Researcher: The target is arsenate reductase from Ignatzschineria: MIVYGIKNCDTMKKAFTWLDNHKIDYQFQDYRNPPLPAETLLELIDKIGLDQLVNKRSTSWRALSESEKKSVMERSEAVAILQAHPTLIKRPVVVTADQAFVGFSDALYSETFLK
The starting nanobody, numbered sequentially along its chain, is: QVQLVESGGGLVQPGGSLRLSCAASGFTLSEHIMNWVRQPPGKGLEWVSGIEADDGAATYADSVEGRFTIIRDNDKKMVYLQMTSLKTEDTAVYYCAREDLSSDSYDESTLIVEGQGTQVTVSS

Predicted starting complex, target first:
Amino acid sequence: MIVYGIKNCDTMKKAFTWLDNHKIDYQFQDYRNPPLPAETLLELIDKIGLDQLVNKRSTSWRALSESEKKSVMERSEAVAILQAHPTLIKRPVVVTADQAFVGFSDALYSETFLK
Amino acid sequence: QVQLVESGGGLVQPGGSLRLSCAASGFTLSEHIMNWVRQPPGKGLEWVSGIEADDGAATYADSVEGRFTIIRDNDKKMVYLQMTSLKTEDTAVYYCAREDLSSDSYDESTLIVEGQGTQVTVSS
Repeated sequence: MIVYGIKNCDTMKKAFTWLDNHKIDYQFQDYRNPPLPAETLLELIDKIGLDQLVNKRSTSWRALSESEKKSVMERSEAVAILQAHPTLIKRPVVVTADQAFVGFSDALYSETFLK
Repeated sequence: QVQLVESGGGLVQPGGSLRLSCAASGFTLSEHIMNWVRQPPGKGLEWVSGIEADDGAATYADSVEGRFTIIRDNDKKMVYLQMTSLKTEDTAVYYCAREDLSSDSYDESTLIVEGQGTQVTVSS
């Protein structure tokens, strides 16, 4: 299981604490440096969807031009923009053998990992 | 208890400079995306600048890029907004805000405004 994001972010630390407390093994990978490969991003887009994957409430989103805001929501154009602005991607991103999802809550993680 | 206290506002002439301060307490500043927003007279909140968690990148609204600089000091638990080349259009109450990443809401409520703000008036 791989967890992507920024390790020192509040939401990420909550997720790590939850996983550690439940003795669930994971590998962490920062998605800023290097940016996620195109193949990985396309897989996330296909499994999660751009509407869920992209944080339209983020500081990075607010800084995008109107053209970039349109382009990042199109599968054919999104990868280049997400690689240039990785913080547009919601965090954490969790990839298991069976699924991929974004965000953290106790309810989401309990339903995902404890059933 | 989360608290954000803005200060450093005042009256300044066009072309002048001012530095706003935001004192943060009740949370670990380095773990949060921090923003400056402003409310011009008789208008709604307008996003000004943000700085990513950790030692992340700063971003700016087009109207202030090149003139304003957001600065994070995690040791002092402070966020600053260095303003230069001030214009009358920059007149507003300025607020420091945390970004709430746990919300999927797409409205302004994901920027948590918790302080009283600081008034900046740019006038000859």

Modeller: Every structure and outcome here is computed rather than measured.

Researcher: Binder Glu31 sits against target Asn8 and Asp10 and salt-bridges Lys13, while binder Leu111 rests on target Arg62. I only have budget for improvements. Does Glu31 to Lys with Leu111 to Ile qualify?

Modeller: It doesn't; predicted binding drops sharply, and no reliable pose emerges. Lysine may repel target Lys13, though the two mutations aren't separated.

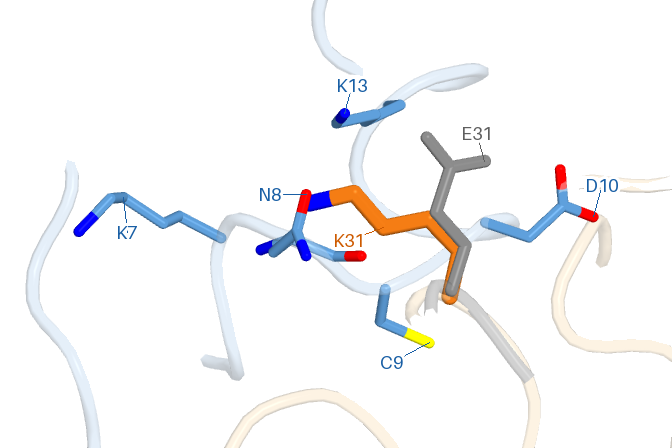
Glu31 to Lys near target Asn8, Asp10 and Lys13, with the old side chain gray, the new one orange and target residues blue. Dashes in these pictures mark polar contacts in a single prediction; the text counts only contacts that most of the models share.

Researcher: Binder Glu99 bonds to target Thr59 and Arg62, binder Tyr106 and Asp107 make backbone hydrogen bonds to target Arg57, and Leu111 meets target Arg62. Is combining Glu99 to Asn, Tyr106 to Asp, Asp107 to Glu and Leu111 to Tyr deleterious?

Modeller: Yes, it is predicted to be deleterious. The pose is uncertain, but losing the salt bridge to target Arg62 plausibly contributes.

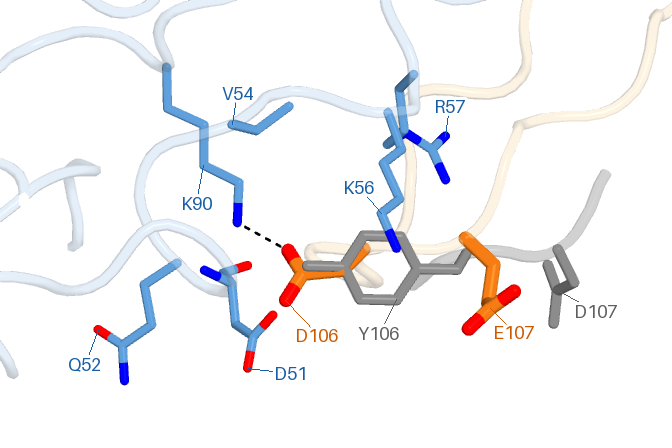
Tyr106 to Asp and Asp107 to Glu, with target Lys56, Arg57 and Lys90.

Researcher: If the binder carried Glu31 to Asp and Asp107 to Ser, changing its partners for target Lys13 and Arg57, would binding get stronger?

Modeller: No, modelled binding stays about the same, so the starting design remains the incumbent. Asp31 keeps the salt bridge to target Lys13 and the backbone bond to Asp10, suggesting a shorter acid suffices here. Ser107 only grazes target Arg57.

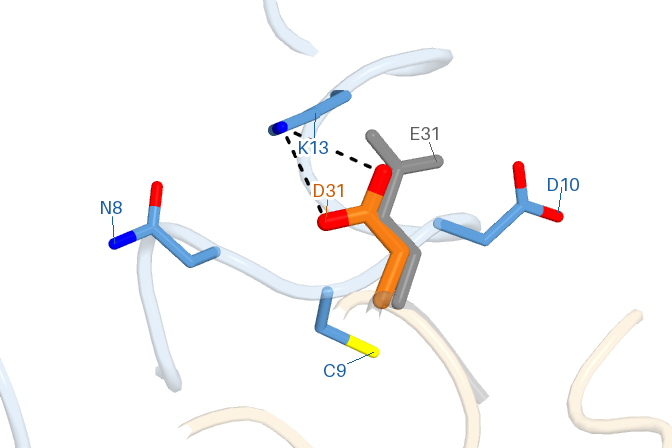
Glu31 to Asp, with target Cys9, Asp10 and Lys13.

Researcher: Binder Glu108 and Ser109 only brush target Arg57. Does Glu108 to Tyr with Ser109 to Gln merit my budget?

Modeller: It does; predicted binding goes up, making this the incumbent. Tyr108's backbone hydrogen-bonds to target Arg57, while Gln109 stays peripheral. Binder Glu31 gains contact with target Cys9, and binder Asp54 a hydrogen bond to target Asn8, so the benefit may come from a subtle reseating.

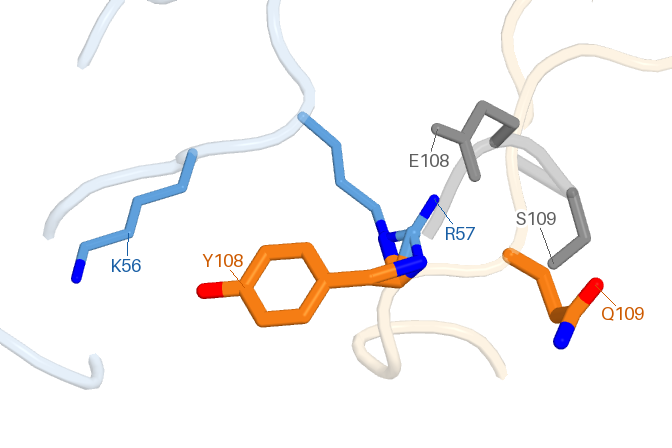
Glu108 to Tyr and Ser109 to Gln, with target Lys56 and Arg57.

Researcher: Binder Thr110 and Leu111 now lightly touch target Arg57 and Arg62, respectively. Is Thr110 to Trp with Leu111 to Lys deleterious?

Modeller: Yes, severely so in the prediction, which gives no dependable pose. Added bulk and positive charge beside two arginines could each be responsible.

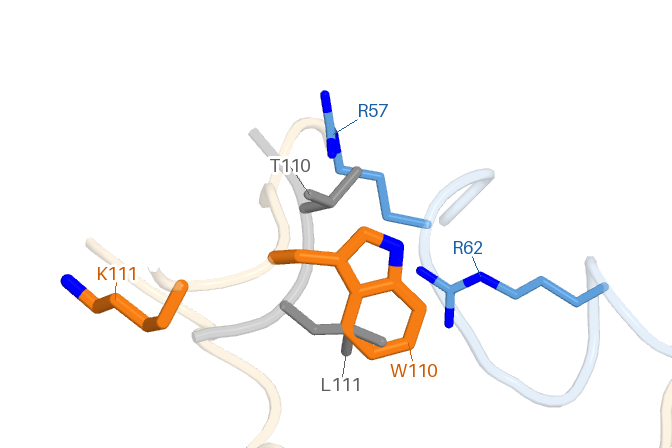
Thr110 to Trp and Leu111 to Lys, with target Arg57 and Arg62.

Researcher: Binder Asp54 bonds to target Asn8 and Arg32, binder Thr59 lies against target Thr59 and Ala63, and binder Tyr108 and Gln109 adjoin target Arg57. Would Asp54 to Asn, Thr59 to His, Tyr108 to Asp and Gln109 to Glu together strengthen binding?

Modeller: No, it is expected to weaken greatly. Without a trustworthy structure, one suspect is removal of the charge that pairs with target Arg32.

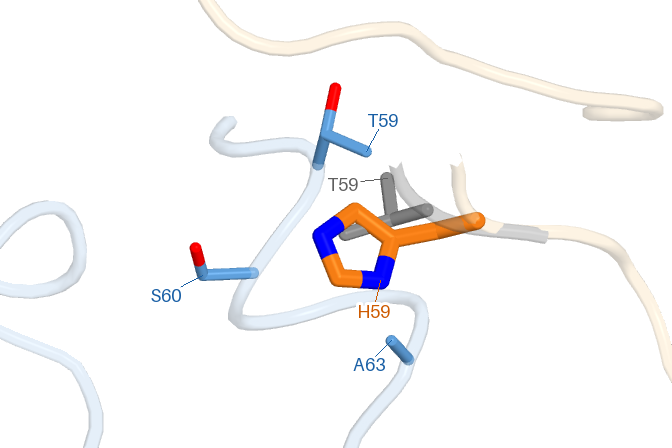
Binder Thr59 to His, with target Thr59, Ser60 and Ala63.

Researcher: Binder Ser103 nestles against target Gly103 and hydrogen-bonds to Phe104's backbone; binder Gln109 skims target Arg57. Does Ser103 to Leu with Gln109 to Trp qualify as an improvement?

Modeller: It doesn't; computed binding falls steeply, and the pose is unresolved. Leucine lacks serine's hydroxyl, but its branched shape or the bulky tryptophan could equally be the trouble.

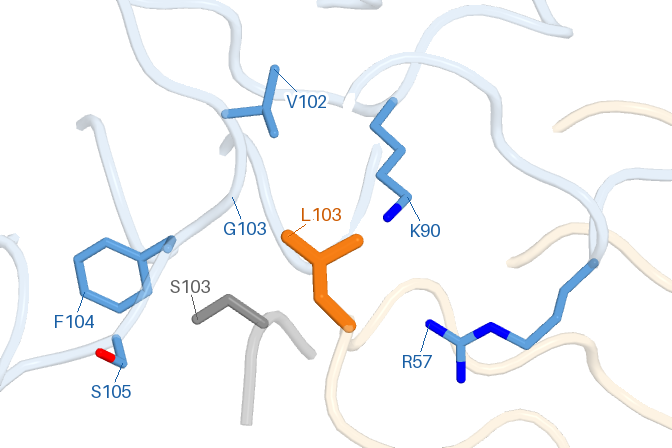
Ser103 to Leu, with target Gly103, Phe104 and Ser105.

Researcher: Binder Glu99 salt-bridges target Arg62, and binder Leu101 leans on target Arg91. Is Glu99 to Thr with Leu101 to Gln harmful?

Modeller: Yes, the predicted harm is large, with no convincing placement. Giving up both a charge pair and a nonpolar contact is the likely cost.

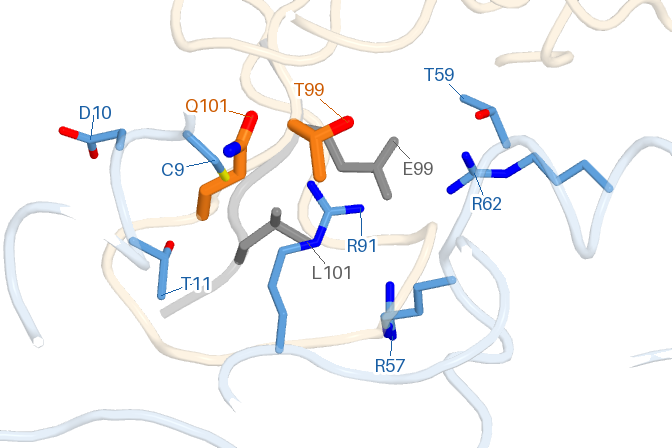
Glu99 to Thr and Leu101 to Gln, with target Arg62 and Arg91.

Researcher: Binder Asp54 engages target Ile6, Asn8 and Arg32, while binder Asp104 just reaches target Ser105. Would Asp54 to Met with Asp104 to His bind more strongly?

Modeller: No, modelled binding is far weaker. The new contacts are uncertain, but methionine cannot salt-bridge target Arg32, which probably matters.

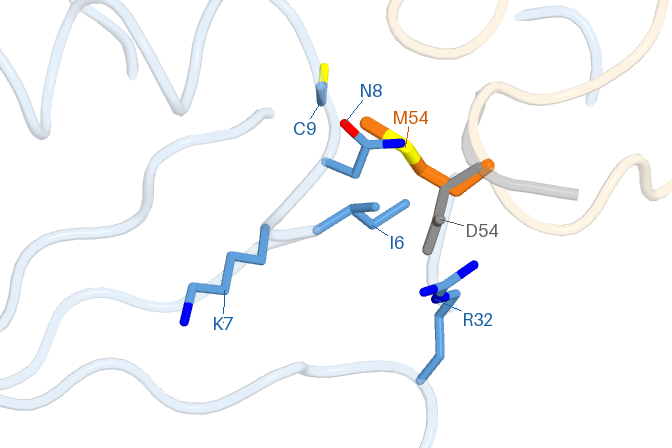
Asp54 to Met, with target Ile6, Asn8 and Arg32.

Researcher: Binder Tyr106 contacts target Lys90 and bonds to Arg91's backbone. Binder Asp104 and Gln109 touch the target faintly, and binder Ser105 has no consistent partner. Do Asp104 to Glu, Ser105 to Asp, Tyr106 to Asp and Gln109 to Tyr together make the budget?

Modeller: They don't; predicted binding goes far down, leaving no settled pose. Losing Tyr106's ring may hurt, and extra acids evidently guarantee nothing near this basic surface.

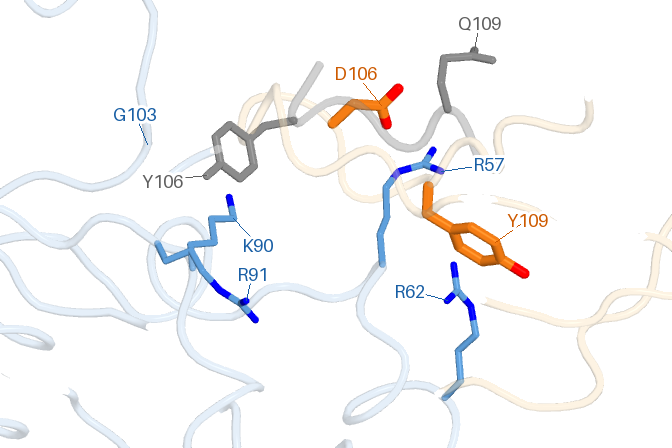
Tyr106 to Asp and Gln109 to Tyr, with target Arg57, Lys90 and Arg91.

Researcher: Binder Ser103 hydrogen-bonds to target Phe104, and binder Tyr108 to target Arg57. Is Ser103 to Lys with Tyr108 to Glu deleterious?

Modeller: No, it is predicted to be advantageous, so the incumbent now carries Lys103, Glu108 and Gln109. Glu108 keeps the backbone bond to target Arg57, and its charge may suit that neighbour. Lys103 only grazes target Phe104 and Ser105, and binder Asp54 and Tyr106 each lose a hydrogen bond, so the contacts don't explain the gain.

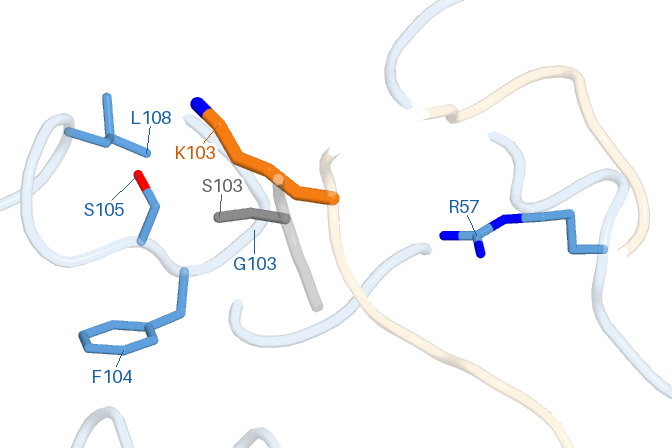
Ser103 to Lys, with target Phe104, Ser105 and Leu108.

Researcher: Binder Ser30 hydrogen-bonds to target Asn8, and binder His32 rests on target Asp10. With Ser30 to His and His32 to Gly, would binding get stronger?

Modeller: No, it weakens markedly in the prediction, with no clear docking. Histidine may crowd target Asn8, while glycine removes packing and could loosen the loop.

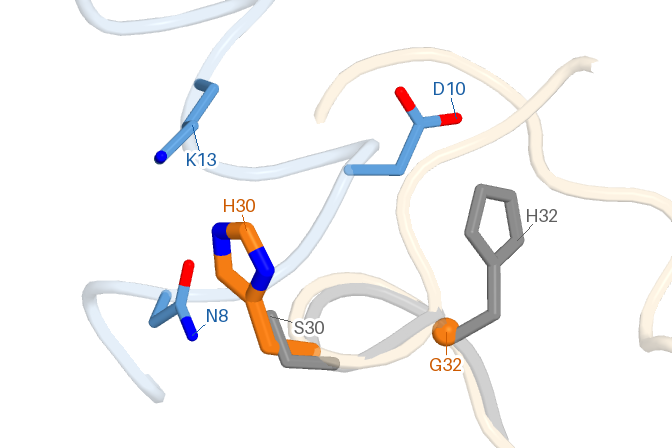
Ser30 to His and His32 to Gly, with target Asn8, Asp10 and Lys13.

Researcher: Binder Glu52 contacts target Ile6 and Thr87 and salt-bridges Arg91, which binder Leu101 also brushes. Is Glu52 to Lys with Leu101 to Gln worth funding?

Modeller: It isn't; computed binding plunges. No pose is dependable, but reversing the charge beside target Arg91 probably turns attraction into repulsion.

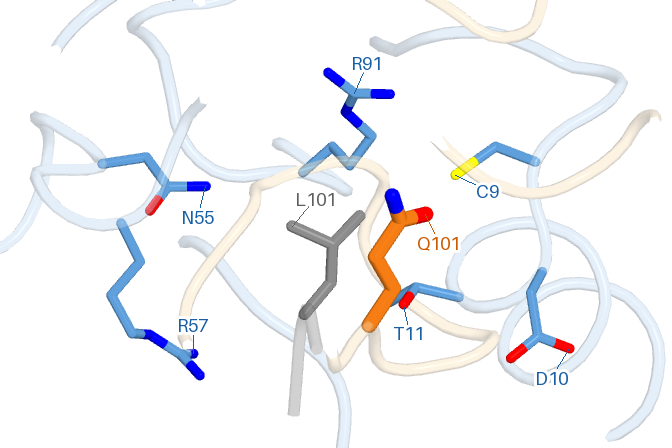
Leu101 to Gln, with target Cys9, Thr11, Asn55 and Arg91.

Researcher: Binder Ile33 and Leu101 skim target Arg91, binder Thr59 meets target Ala63, and binder Ser105 lacks a steady contact. Is combining Ile33 to Tyr, Thr59 to Asn, Leu101 to Tyr and Ser105 to Asp deleterious?

Modeller: Yes, strongly, according to the prediction. The arrangement is unresolved, though two new rings may not fit near target Arg91.

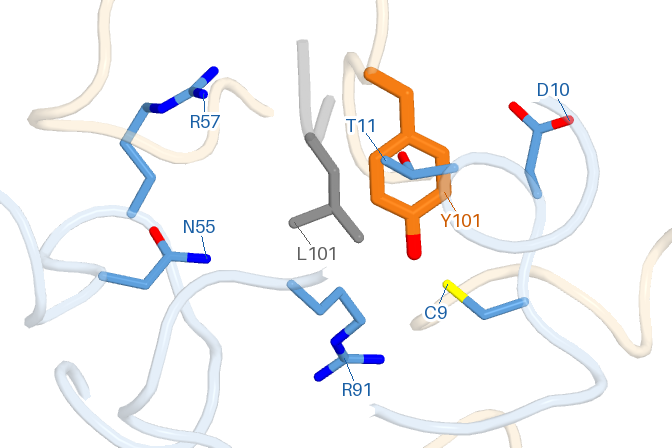
Leu101 to Tyr, with target Cys9, Thr11, Asn55 and Arg91.

Researcher: Binder Gly50 just reaches target Thr59, and binder Leu111 lies against target Arg62. Would Gly50 to Val with Leu111 to Asn tighten binding?

Modeller: No, expected binding is much weaker, with no reliable pose. Valine may need room that glycine doesn't, and asparagine may pack poorly along the arginine.

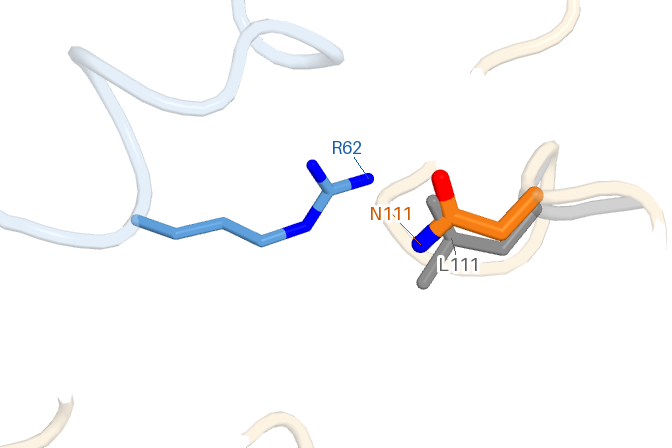
Leu111 to Asn, with target Arg62.

Researcher: Binder Ala53 contacts target Cys9 and binder Glu108 bonds to target Arg57, while binder Gly50 and Lys103 make glancing contacts. Do Gly50 to Leu, Ala53 to Tyr, Lys103 to Thr and Glu108 to Gln together qualify?

Modeller: They don't; predicted binding drops heavily. The placement is uncertain, but enlarging two small interface residues could cause crowding.

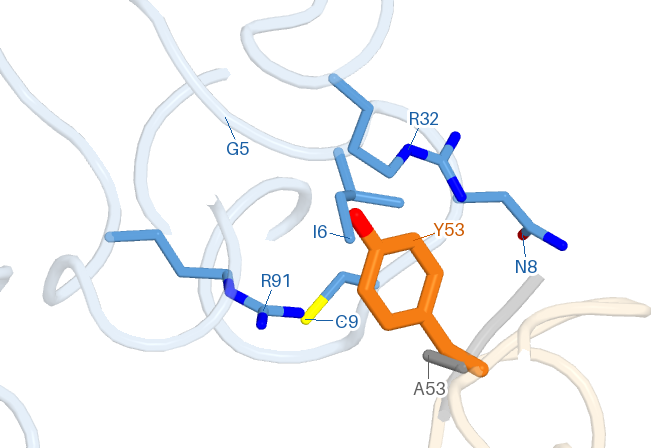
Ala53 to Tyr, with target Ile6, Asn8, Cys9 and Arg91.

Researcher: Binder Glu31 pairs with target Lys13 and binder Gln109 grazes target Arg57; binder Ala57 and Ile112 have no stable contacts. Is combining Glu31 to Asp, Ala57 to Phe, Gln109 to Ser and Ile112 to Val deleterious?

Modeller: Yes, the modelled loss is large. Asp31 loses the salt bridge to target Lys13 and the backbone bond to Asp10. Binder His32 and Asn35 also lose contacts, although binder Glu52 and Thr59 gain hydrogen bonds to target Thr59. Since Asp31 is tolerated in another variant, Phe57, now brushing target Thr59, Ser60 and Thr87, may be shifting the binder.

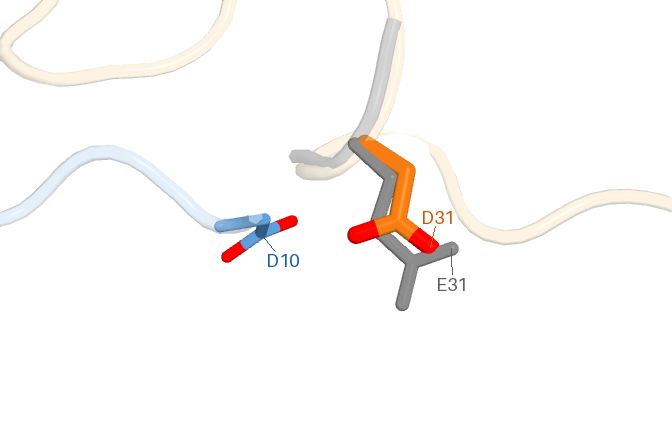
Glu31 to Asp, with target Asp10.

Researcher: Binder Leu101 lightly touches target Cys9, Thr11, Asn55 and Arg91, and binder Tyr106 skims target Arg57. Would Leu101 to Trp with Tyr106 to Thr strengthen binding?

Modeller: No, it is predicted to weaken greatly, without a credible pose. Tryptophan may be too large there, though the lost tyrosine could also matter.

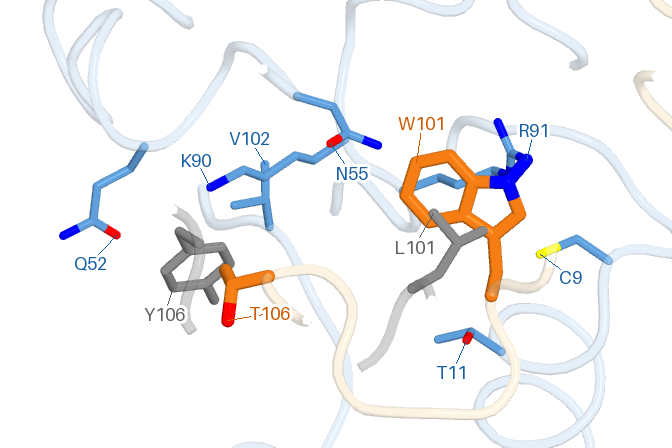
Leu101 to Trp and Tyr106 to Thr, with target Asn55, Lys90 and Arg91.

Researcher: Binder Asn35 hydrogen-bonds to target Thr59, and binder Ala57 has no regular partner. Binder Lys103 brushes target Phe104 and Ser105, and binder Gln109 target Arg57. Do Asn35 to Gln, Ala57 to Gly, Lys103 to Tyr and Gln109 to Ser together earn my budget?

Modeller: They do; predicted binding goes up, and this becomes the incumbent. Tyr103 lies across target Gly103, Phe104, Ser105 and Leu108, and Ser109's backbone bonds to target Arg62. Gln35 and Gly57 touch only lightly. Target Thr59 loses its hydrogen bonds from binder positions 35 and 99 but gains one from binder Thr59. The ring's broad packing plausibly helps, though no mutation is isolated.

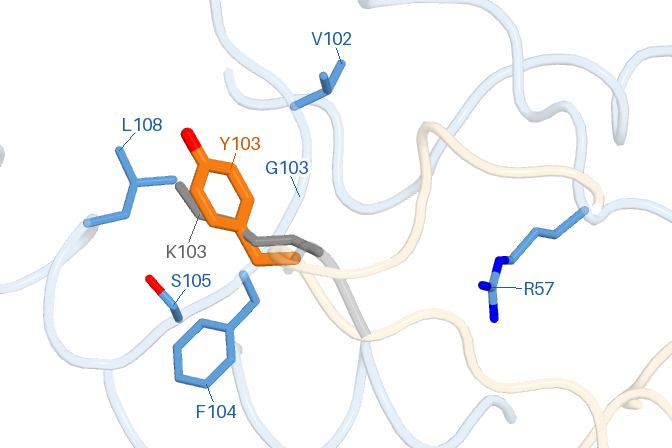
Lys103 to Tyr, with target Gly103, Phe104, Ser105 and Leu108.

Researcher: Which design is best overall?

Modeller: That one, which is predicted to bind far better than the start. With positions 108 and 109 restored, its net mutations are Asn35 to Gln, Ala57 to Gly and Ser103 to Tyr: QVQLVESGGGLVQPGGSLRLSCAASGFTLSEHIMQWVRQPPGKGLEWVSGIEADDGGATYADSVEGRFTIIRDNDKKMVYLQMTSLKTEDTAVYYCAREDLSYDSYDESTLIVEGQGTQVTVSS

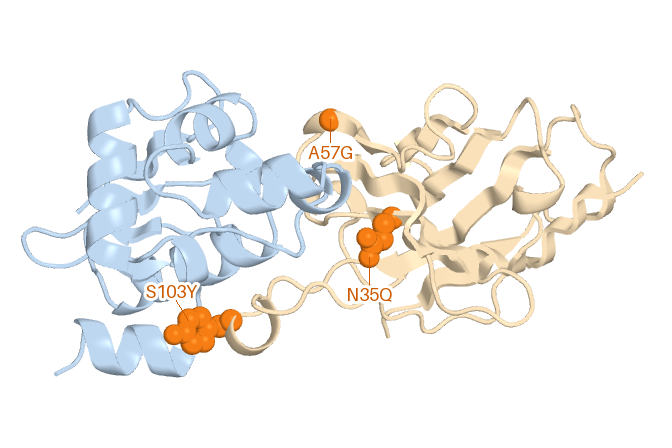
The final complex, with the target pale blue, the binder pale orange and side chains that differ from the start as orange spheres.

Researcher: What does this target want from a binder?

Modeller: The predictions favor well-placed acids facing its basic residues: binder Glu31 at target Lys13, Glu52 at target Arg91, Asp54 at target Arg32, and Glu99 at target Arg57 and Arg62. They also favor ring packing, with binder Tyr103 against target Phe104 and Leu108, His32 against target Asp10, and Trp47 against target Arg62 and Ala63. The binder's small polar Ser30 and Thr59 add hydrogen bonds, as does its backbone at 100, 108 and 109.

Because the mutations come in groups, the warnings are inferences. The predictions disfavor neutralizing or reversing those acids, adding bulk at binder positions 50, 53 and 57, and replacing binder Leu101 or Leu111 with polar or aromatic side chains.